A membrane protein offers a binder a mixed surface: histidine, lysine and arginine supply polar and positive groups, while phenylalanine, isoleucine, proline and glycine form a greasy patch beside them. How can one small paratope satisfy both? The target here is UPF0382 membrane protein C1782.12c, and the binder is a nanobody. Structures and binding outcomes alike are model predictions, not laboratory findings.

Target sequence: MTIWNVAALTGLLSVGLGAYGSHGLQKRVQDPHLLKSWSTACTYLMFHSLATMAVSLHPVYGKSRWTGPLLITGSCLFSGTIYGLCLLPKGHSLRRILGPLTPIGGLVMLTGWATMLV
Starting nanobody: QVQLVESGGGSVQAGGSLRLSCAASGRTDSIGYMAWFRQAPGKERENVAVIYFSDGDTYYAESVKGRFTISRDNAKNTVYLQMNSLKPEDTAVYYCAAVKDTGFFDYGRDDIDYWGQGTQVTVSS

Predicted structure:
Amino acid sequence: MTIWNVAALTGLLSVGLGAYGSHGLQKRVQDPHLLKSWSTACTYLMFHSLATMAVSLHPVYGKSRWTGPLLITGSCLFSGTIYGLCLLPKGHSLRRILGPLTPIGGLVMLTGWATMLV
Amino acid sequence: QVQLVESGGGSVQAGGSLRLSCAASGRTDSIGYMAWFRQAPGKERENVAVIYFSDGDTYYAESVKGRFTISRDNAKNTVYLQMNSLKPEDTAVYYCAAVKDTGFFDYGRDDIDYWGQGTQVTVSS
């Protein structure tokens, strides 16, 4: 898949998961903090989908082997781990892995943005 | 460290109102958000309301939306839960909770850093 197509897929997922968060998730997850976290995950995923599409069309950064992949990988890691944390039962062993991966995803996104300032 | 003290619990008839208070003391400048939890007999503890200190935004569990209001007195580091139109199913021990601000570490986590001792709320029909 091209980076454009990957960004389109993450945009599609952000819309679908956002709709689920507004209408379906509340029947499964009652914790208001987790529902807010889900919404935040959708927002970051959508913005980085659009950022990656914009990068793919840029005459300089569209050729970068770092910028687009960092933005998309970081946002997928950040938002994907949040979705997992919201859906996993309390005390599930995977939470120990997903929890720390969320801030790592955030740092990867931040790095992607930073590559456009040098 | 942060200490949390709840007050305002008691007994009330269905349809009545109660206001819970949670006074925070200690290193309160590190708090990112505070929340109210409740635990009914034989049930798991559930988060019913949250208030974020950064922007004052509030969010509620569906079971209490429109009836409960969480608010904060910034000057006193006190968080309130106004409970209106109370129902017998609202009967529970209510706990104040606080979570330190850890930035990206906060999303999706349900770990609580500080708990109060709880206050009983009983709603009779």
């Amino acid at each position: 898949m091209t980076i454009w197509n990957v960004a389109a897929l993450t945009g599609l997922l952000s819309v679908g998961l956002g709709a689920y968060g507004s209408h379906g998730l509340q029947k499964r997850v009652q914790d208001p903090h987790l529902l807010k976290s889900w919404s935040t995950a959708c927002t970051y995923l959508m913005f980085h989908s659009l950022a990656t599409m914009a990068v793919s069309l840029h005459p300089v950064y569209g050729k970068s082997r770092w910028t687009g992949p960092l933005l998309i990988t970081g946002s997928c890691l950040f938002s994907g781990t949040i979705y997992g944390l919201c859906l996993l039962p309390k005390g599930h062993s995977l939470r120990r892995i997903l929890g720390p991966l969320t801030p790592i995803g955030g740092l990867v996104m931040l790095t992607g943005w930073a590559t456009m300032l040098v | 460290q942060v200490q949390l003290v709840e007050s305002g619990g008691g007994s009330v008839q269905a349809g009545g109102s109660l206001r819970l208070s949670c006074a925070a003391s200690g290193r309160t400048d590190s708090i990112g958000y505070m929340a109210w939890f409740r635990q009914a007999p034989g049930k798991e503890r559930e988060n019913v309301a949250v208030i974020y200190f950064s922007d004052g935004d509030t969010y509620y569990a569906e079971s209490v939306k429109g009836r409960f209001t969480i608010s904060r007195d910034n000057a006193k580091n006190t968080v309130y839960l106004q409970m209106n139109s109370l129902k017998p199913e609202d009967t529970a021990v209510y706990y104040c909770a606080a979570v330190k601000d850890t930035g990206f570490f906060d999303y999706g986590r349900d770990d609580i850093d500080y708990w109060g001792q709880g206050t009983q709320v009983t709603v009779s029909s």

Residues are counted straight along each chain, not by an antibody numbering scheme. In the starting template, the binder's CDR1 and CDR2 meet the target around P32, H33 and K36, while CDR3 reaches F78, I82, P103 and R95.

Problem: The first variant carries G108L and R109H, both in CDR3. In the template, the backbone of G108 hydrogen-bonds to target S37, and that of R109 to target H33. What do new side chains do here?

Solution: Computed binding goes down. The model no longer places the binder with confidence, so no new contacts can be read. Leucine's added bulk may crowd the spot glycine occupies, but the two edits are not separated. The template stays.

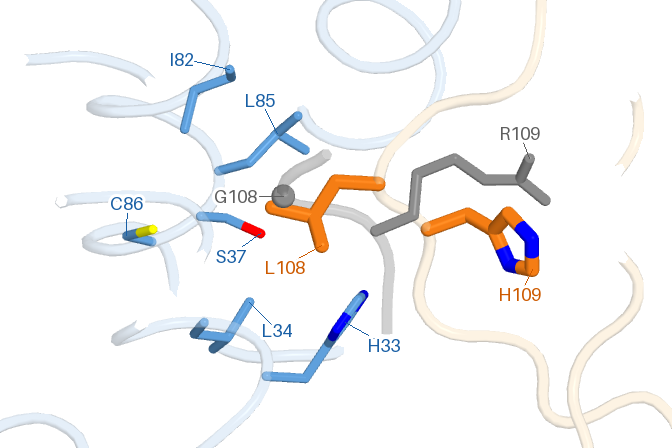
G108L and R109H near target H33, L34 and S37, with the old side chains gray, the new ones orange and the target blue. These views use one predicted model apiece and draw its polar contacts as dashes; a bond that most other predictions lack is treated as absent in the text.

Problem: Next come Y107S and D110E, again in CDR3. Y107 lies against target T40, F78 and I82; D110 forms a salt bridge with target R95. Can a small polar residue and a longer acid take over?

Solution: Predicted affinity falls, and the template is kept. S107 touches only S37 and I82. E110 keeps the salt bridge but also sits near D31, a like charge. F104 loses its contacts with F78, P103 and G106, though F105 picks up F78 and G106. Losing the aromatic ring of Y107 is a likely cause.

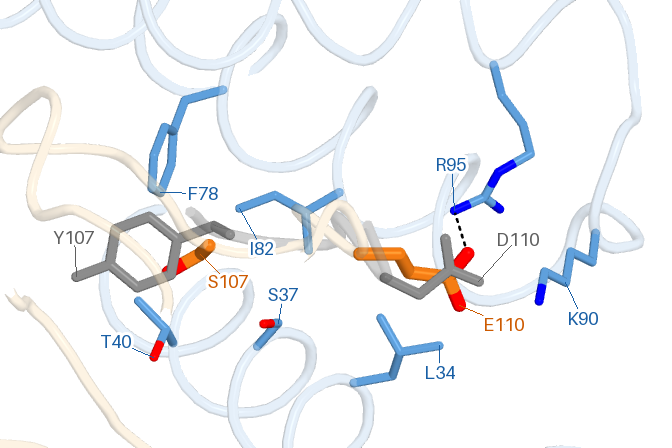
Y107S and D110E beside target T40, F78, I82 and R95.

Problem: Y59E in CDR2 and D106Y in CDR3 are tried together. Y59 packs against target K36, while D106 uses its backbone to hydrogen-bond to target H33. Where does the acid work better, if anywhere?

Solution: Computed binding goes up, and both edits join the template. E59 now rests on P32 rather than K36, and it is the neighboring D57 that gains a salt bridge with K36. Y106 keeps the backbone bond to H33, and F104 adds L110. The new charge pairing probably helps, though the share owed to each edit is unknown.

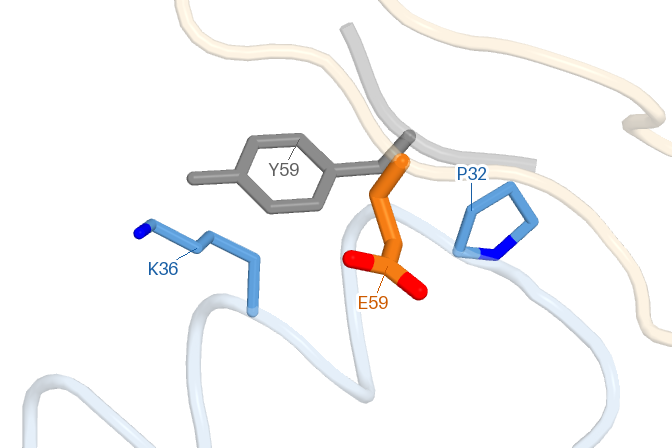
Y59E beside target P32 and K36.

Problem: This variant combines D57E, F104A and F105L. D57 pairs with target K36, F104 fills a patch made by F78, P103, G106 and L110, and F105 touches P103. How much aromatic surface does CDR3 need?

Solution: Predicted affinity falls sharply, so the template is unchanged. No reliable placement survives to show new contacts. Alanine offers far less greasy surface than phenylalanine, which may matter at 104, but three edits share the result.

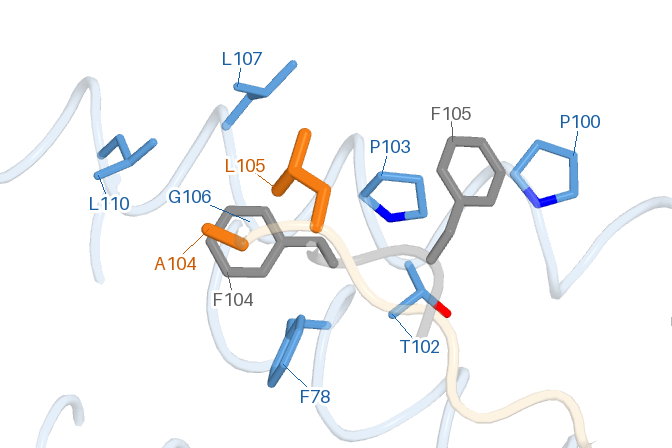
F104A and F105L laid onto the template's pose, near target F78, P103, G106 and L110.

Problem: Consider Y52S in CDR2 with Y107F in CDR3. Y52 hydrogen-bonds to target H33 and packs on H33 and K36; Y107 still covers T40, F78 and I82. One edit removes a ring, the other only a hydroxyl. What follows?

Solution: There is a large drop in computed binding, and the template holds. The interface can't be modelled with confidence. Serine cannot replace the packing surface of Y52, which makes Y52S the likelier culprit, but Y107F is not cleared.

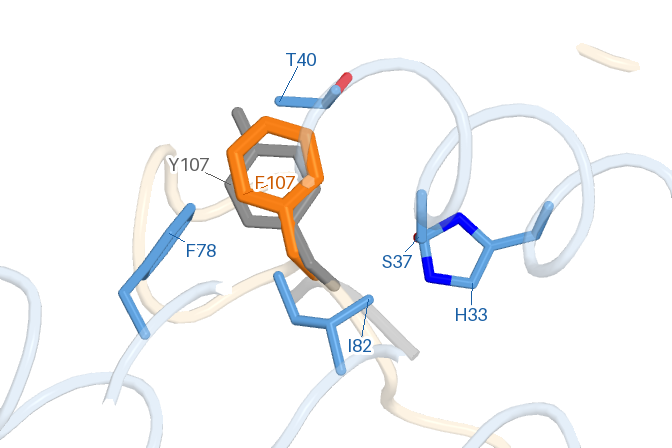
Y107F beside target T40, F78 and I82.

Problem: Now D57E, E59V and F105S arrive together. D57 pairs with target K36, E59 lies on P32, and F105 touches P103. Does this part of the target prefer charge, grease or neither at each position?

Solution: Predicted affinity rises by a wide margin, and all three edits enter the template. E57 keeps the salt bridge to K36 and also packs on it. V59 covers both P32 and K36, while S105 has no steady contact. V50's packing on P32 and F104's contact with L110 are lost. A nonpolar side chain plausibly suits P32, with the acid left to 57, but the gain belongs to the trio.

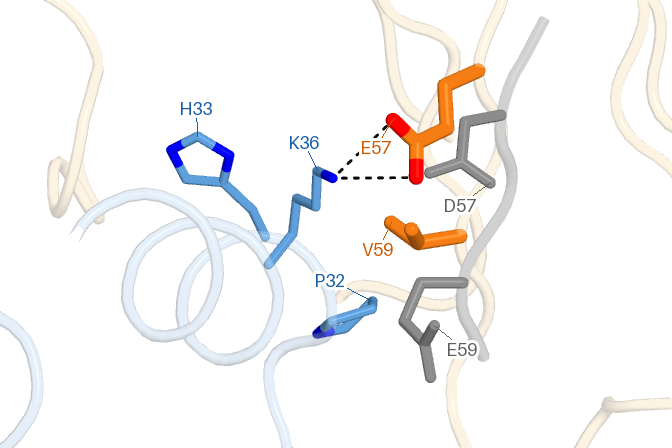
D57E and E59V around target P32 and K36.

Problem: Y52N and F104L are the next edits. Y52 still bonds to and packs on target H33, and also packs on K36; F104 sits against F78, P103 and G106. Can an amide and a branched aliphatic residue stand in for two aromatics?

Solution: Computed binding goes far down, and the template stays. No trustworthy pose emerges. Leucine is greasy yet lacks a ring, and asparagine is much smaller than tyrosine, so lost aromatic surface is a reasonable suspect at either position.

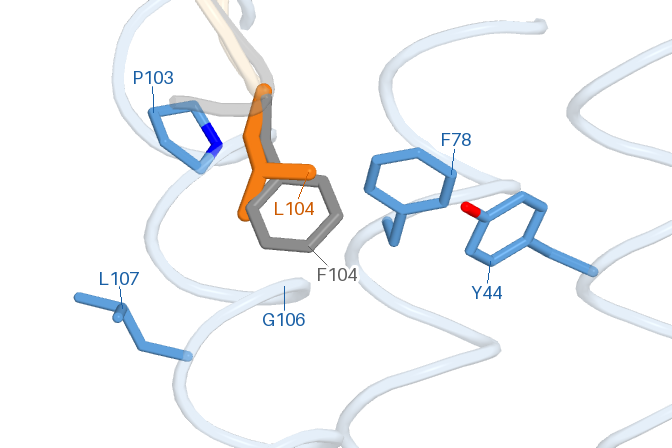
F104L near target F78, P103 and G106.

Problem: V50F in CDR2 is paired with G108A in CDR3. V50 only grazes target P32 and H33; G108 gives its backbone hydrogen bond to S37. Is there room for more side chain?

Solution: Predicted affinity drops heavily, leaving the template as it was. Again the model commits to no interface. Both edits add bulk, and crowding is a fair inference, but the contacts cannot say at which position.

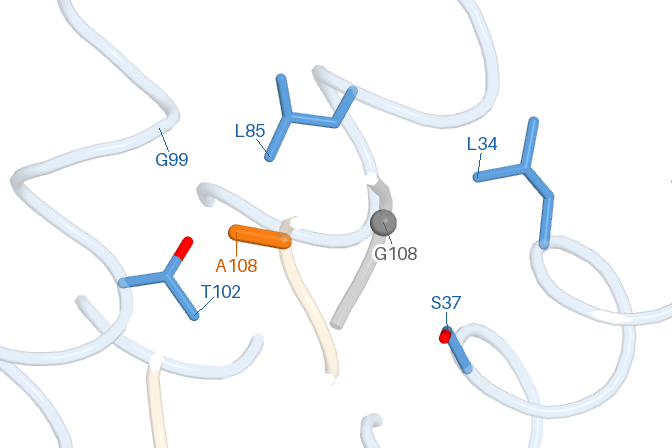
G108A close to target S37.

Problem: E57G, Y106H and D110K change three contacts. E57 packs on and pairs with target K36, Y106 packs on H33 and bonds to it through its backbone, and D110 pairs with R95. What happens when two acids vanish and a base appears?

Solution: Computed binding is essentially level, so the template is retained. G57 has no steady contact, and H106 keeps only the backbone bond. K110 sits near the like charge of R95, yet it packs on L34, K90 and R95, and its side chain hydrogen-bonds to the backbone of L88. Y33 also gains a hydrogen bond to H33. These gains may offset the lost salt bridges.

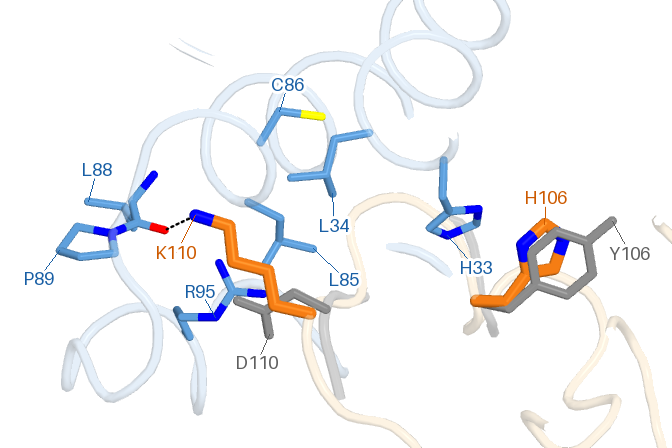
Y106H and D110K near target H33, L34, L88 and R95.

Problem: A further variant has Y33T, G108R and D110Y. Y33, in CDR1, packs on target H33; G108 bonds to S37 through its backbone; D110 pairs with R95. Do these replacements keep the site covered?

Solution: Predicted affinity falls steeply, and the template remains. The binder's placement becomes uncertain. Arginine is much larger than glycine and may not fit at 108, though the loss of Y33's ring could contribute too.

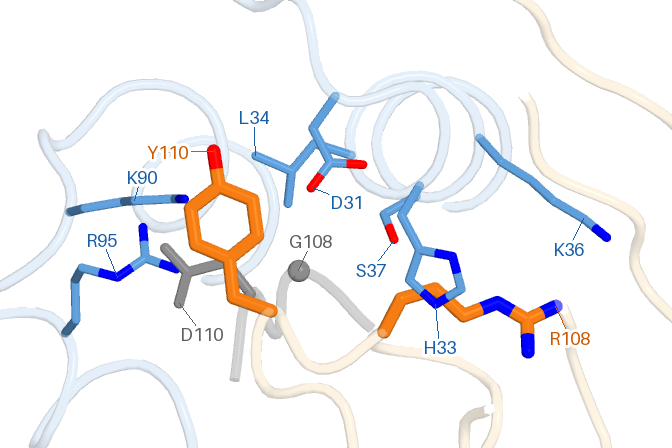
G108R and D110Y near target S37, K90 and R95.

Problem: V59D, F104D and R109Q are introduced at once. V59 packs on target P32 and K36, F104 on F78, P103 and G106, and R109 makes slight contact with H33 and L34. How does the site take two new acids?

Solution: Computed binding takes a large step down, and the template stands. No dependable contacts remain to inspect. A charged aspartate is a poor match for the greasy patch under F104, which is a probable reason, not an isolated one.

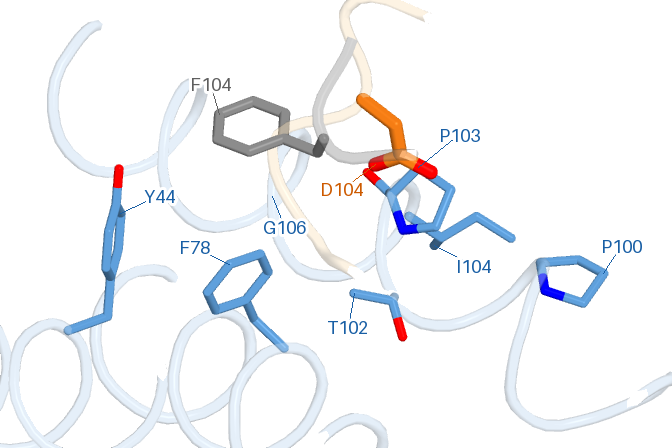
F104D laid onto the template's pose, among target F78, P103 and G106.

Problem: Y107K comes with D110E. Y107 packs on target T40, F78 and I82, and D110 bridges to R95. What does a positive charge do at 107 when the acid at 110 is kept but lengthened?

Solution: Predicted affinity falls a long way; the template carries on. The pose is not resolved. Lysine brings charge and no ring to a largely nonpolar patch, which probably hurts, though D110E cannot be excluded.

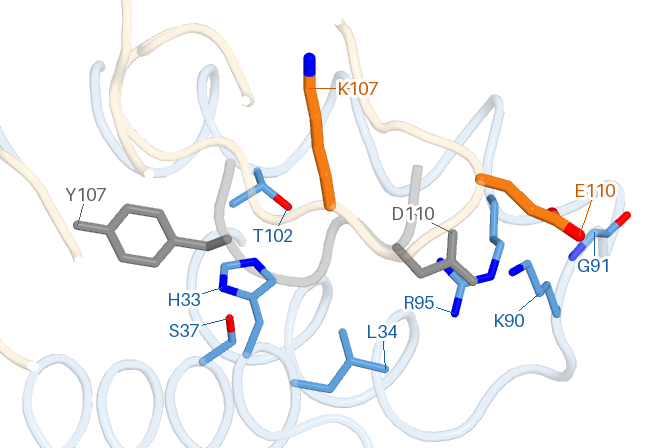
Y107K and D110E laid onto the template's pose, near target R95.

Problem: Y52Q and F104S return to two earlier positions. Y52 bonds to target H33 and packs on H33 and K36, and F104 covers F78, P103 and G106. Can polar side chains do these jobs?

Solution: Computed binding goes down by a large amount, and the template is untouched. The model offers no firm interface. Both edits remove aromatic surface, the likely common fault.

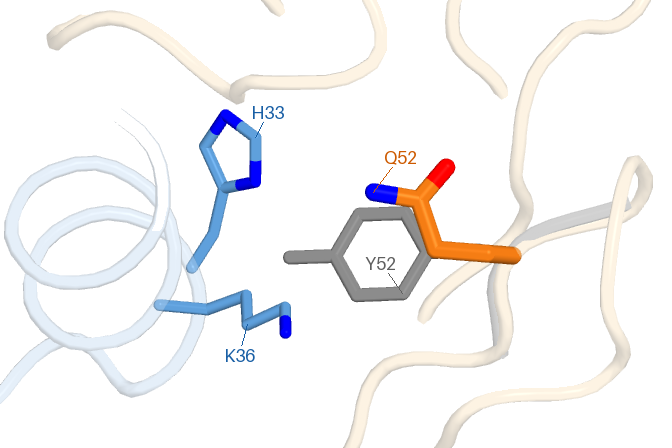
Y52Q laid onto the template's pose, beside target H33 and K36.

Problem: Y33D and V59G trim the CDR1 and CDR2 side. Y33 packs on target H33, and V59 on P32 and K36. Is this edge of the interface dispensable?

Solution: Predicted affinity again falls far, so the template persists. Nothing can be read from the uncertain pose. Glycine has no side chain to pack with, and aspartate lacks tyrosine's ring, so lost packing is the simplest inference.

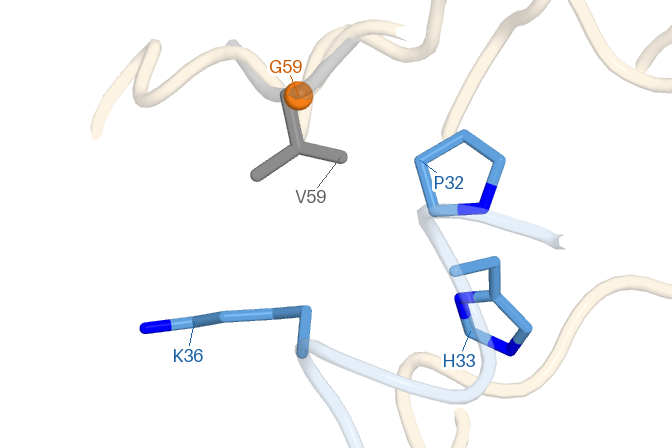
V59G laid onto the template's pose, near target P32 and K36.

Problem: Finally, E57D and V59Y restore the starting residues at both positions. E57 packs on and pairs with target K36, and V59 packs on P32 and K36. Does the rest of the template still accept them?

Solution: Computed binding goes sharply down, and the template is not replaced. D57 keeps its salt bridge, and D55 adds another to K36, but Y59 touches only P32. The pose shifts: N47 loses D31, and Y52 loses its hydrogen bond to H33. Tyrosine's bulk may drive the shift; evidently, an extra salt bridge does not make up for it.

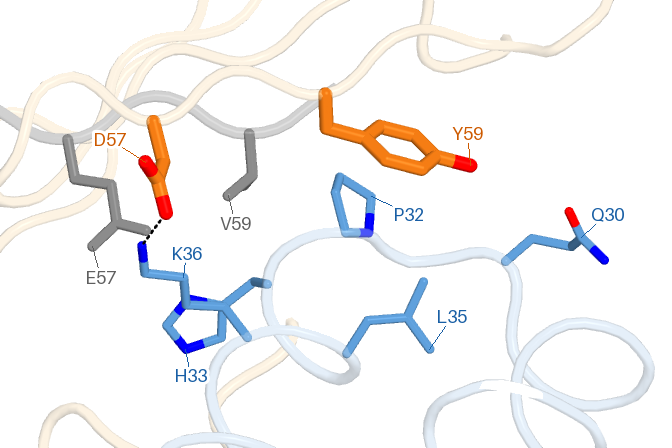
E57D and V59Y near target P32 and K36.

The best design is therefore the template formed by D57E, E59V and F105S on top of D106Y. Relative to the start it carries D57E, Y59V, F105S and D106Y, and its predicted affinity is far higher.

Final nanobody: QVQLVESGGGSVQAGGSLRLSCAASGRTDSIGYMAWFRQAPGKERENVAVIYFSDGETVYAESVKGRFTISRDNAKNTVYLQMNSLKPEDTAVYYCAAVKDTGFSYYGRDDIDYWGQGTQVTVSS

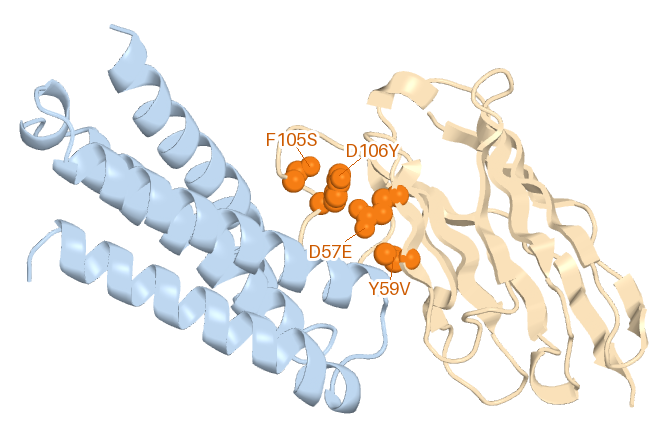
The whole complex, with the target pale blue, the nanobody pale orange and the side chains that differ from the start shown as orange spheres.

What does this target want from a binder? The predictions favor aromatic side chains at three binder positions: Y52 against H33 and K36, F104 against F78, P103 and G106, and Y107 against T40, F78 and I82. Every replacement tried there lowers computed binding, always alongside another edit. Y33, against H33, looks similar on thinner evidence.

At 57, an acid facing K36 is favored, though glycine holds level in one combination. At 59, a small nonpolar residue such as valine suits P32 and K36 best; aspartate, glycine and tyrosine all accompany losses in the later template. G108 is best left alone, since leucine, alanine and arginine each coincide with a fall. At 110, aspartate pairs with R95, but lysine can apparently find other partners. Position 105 need not touch the target, and 106 seems to matter mostly through its backbone bond to H33.

What to avoid, then, is polar or charged residues in the greasy patch, added bulk at 108, and trading aromatic packing for one more charge pair.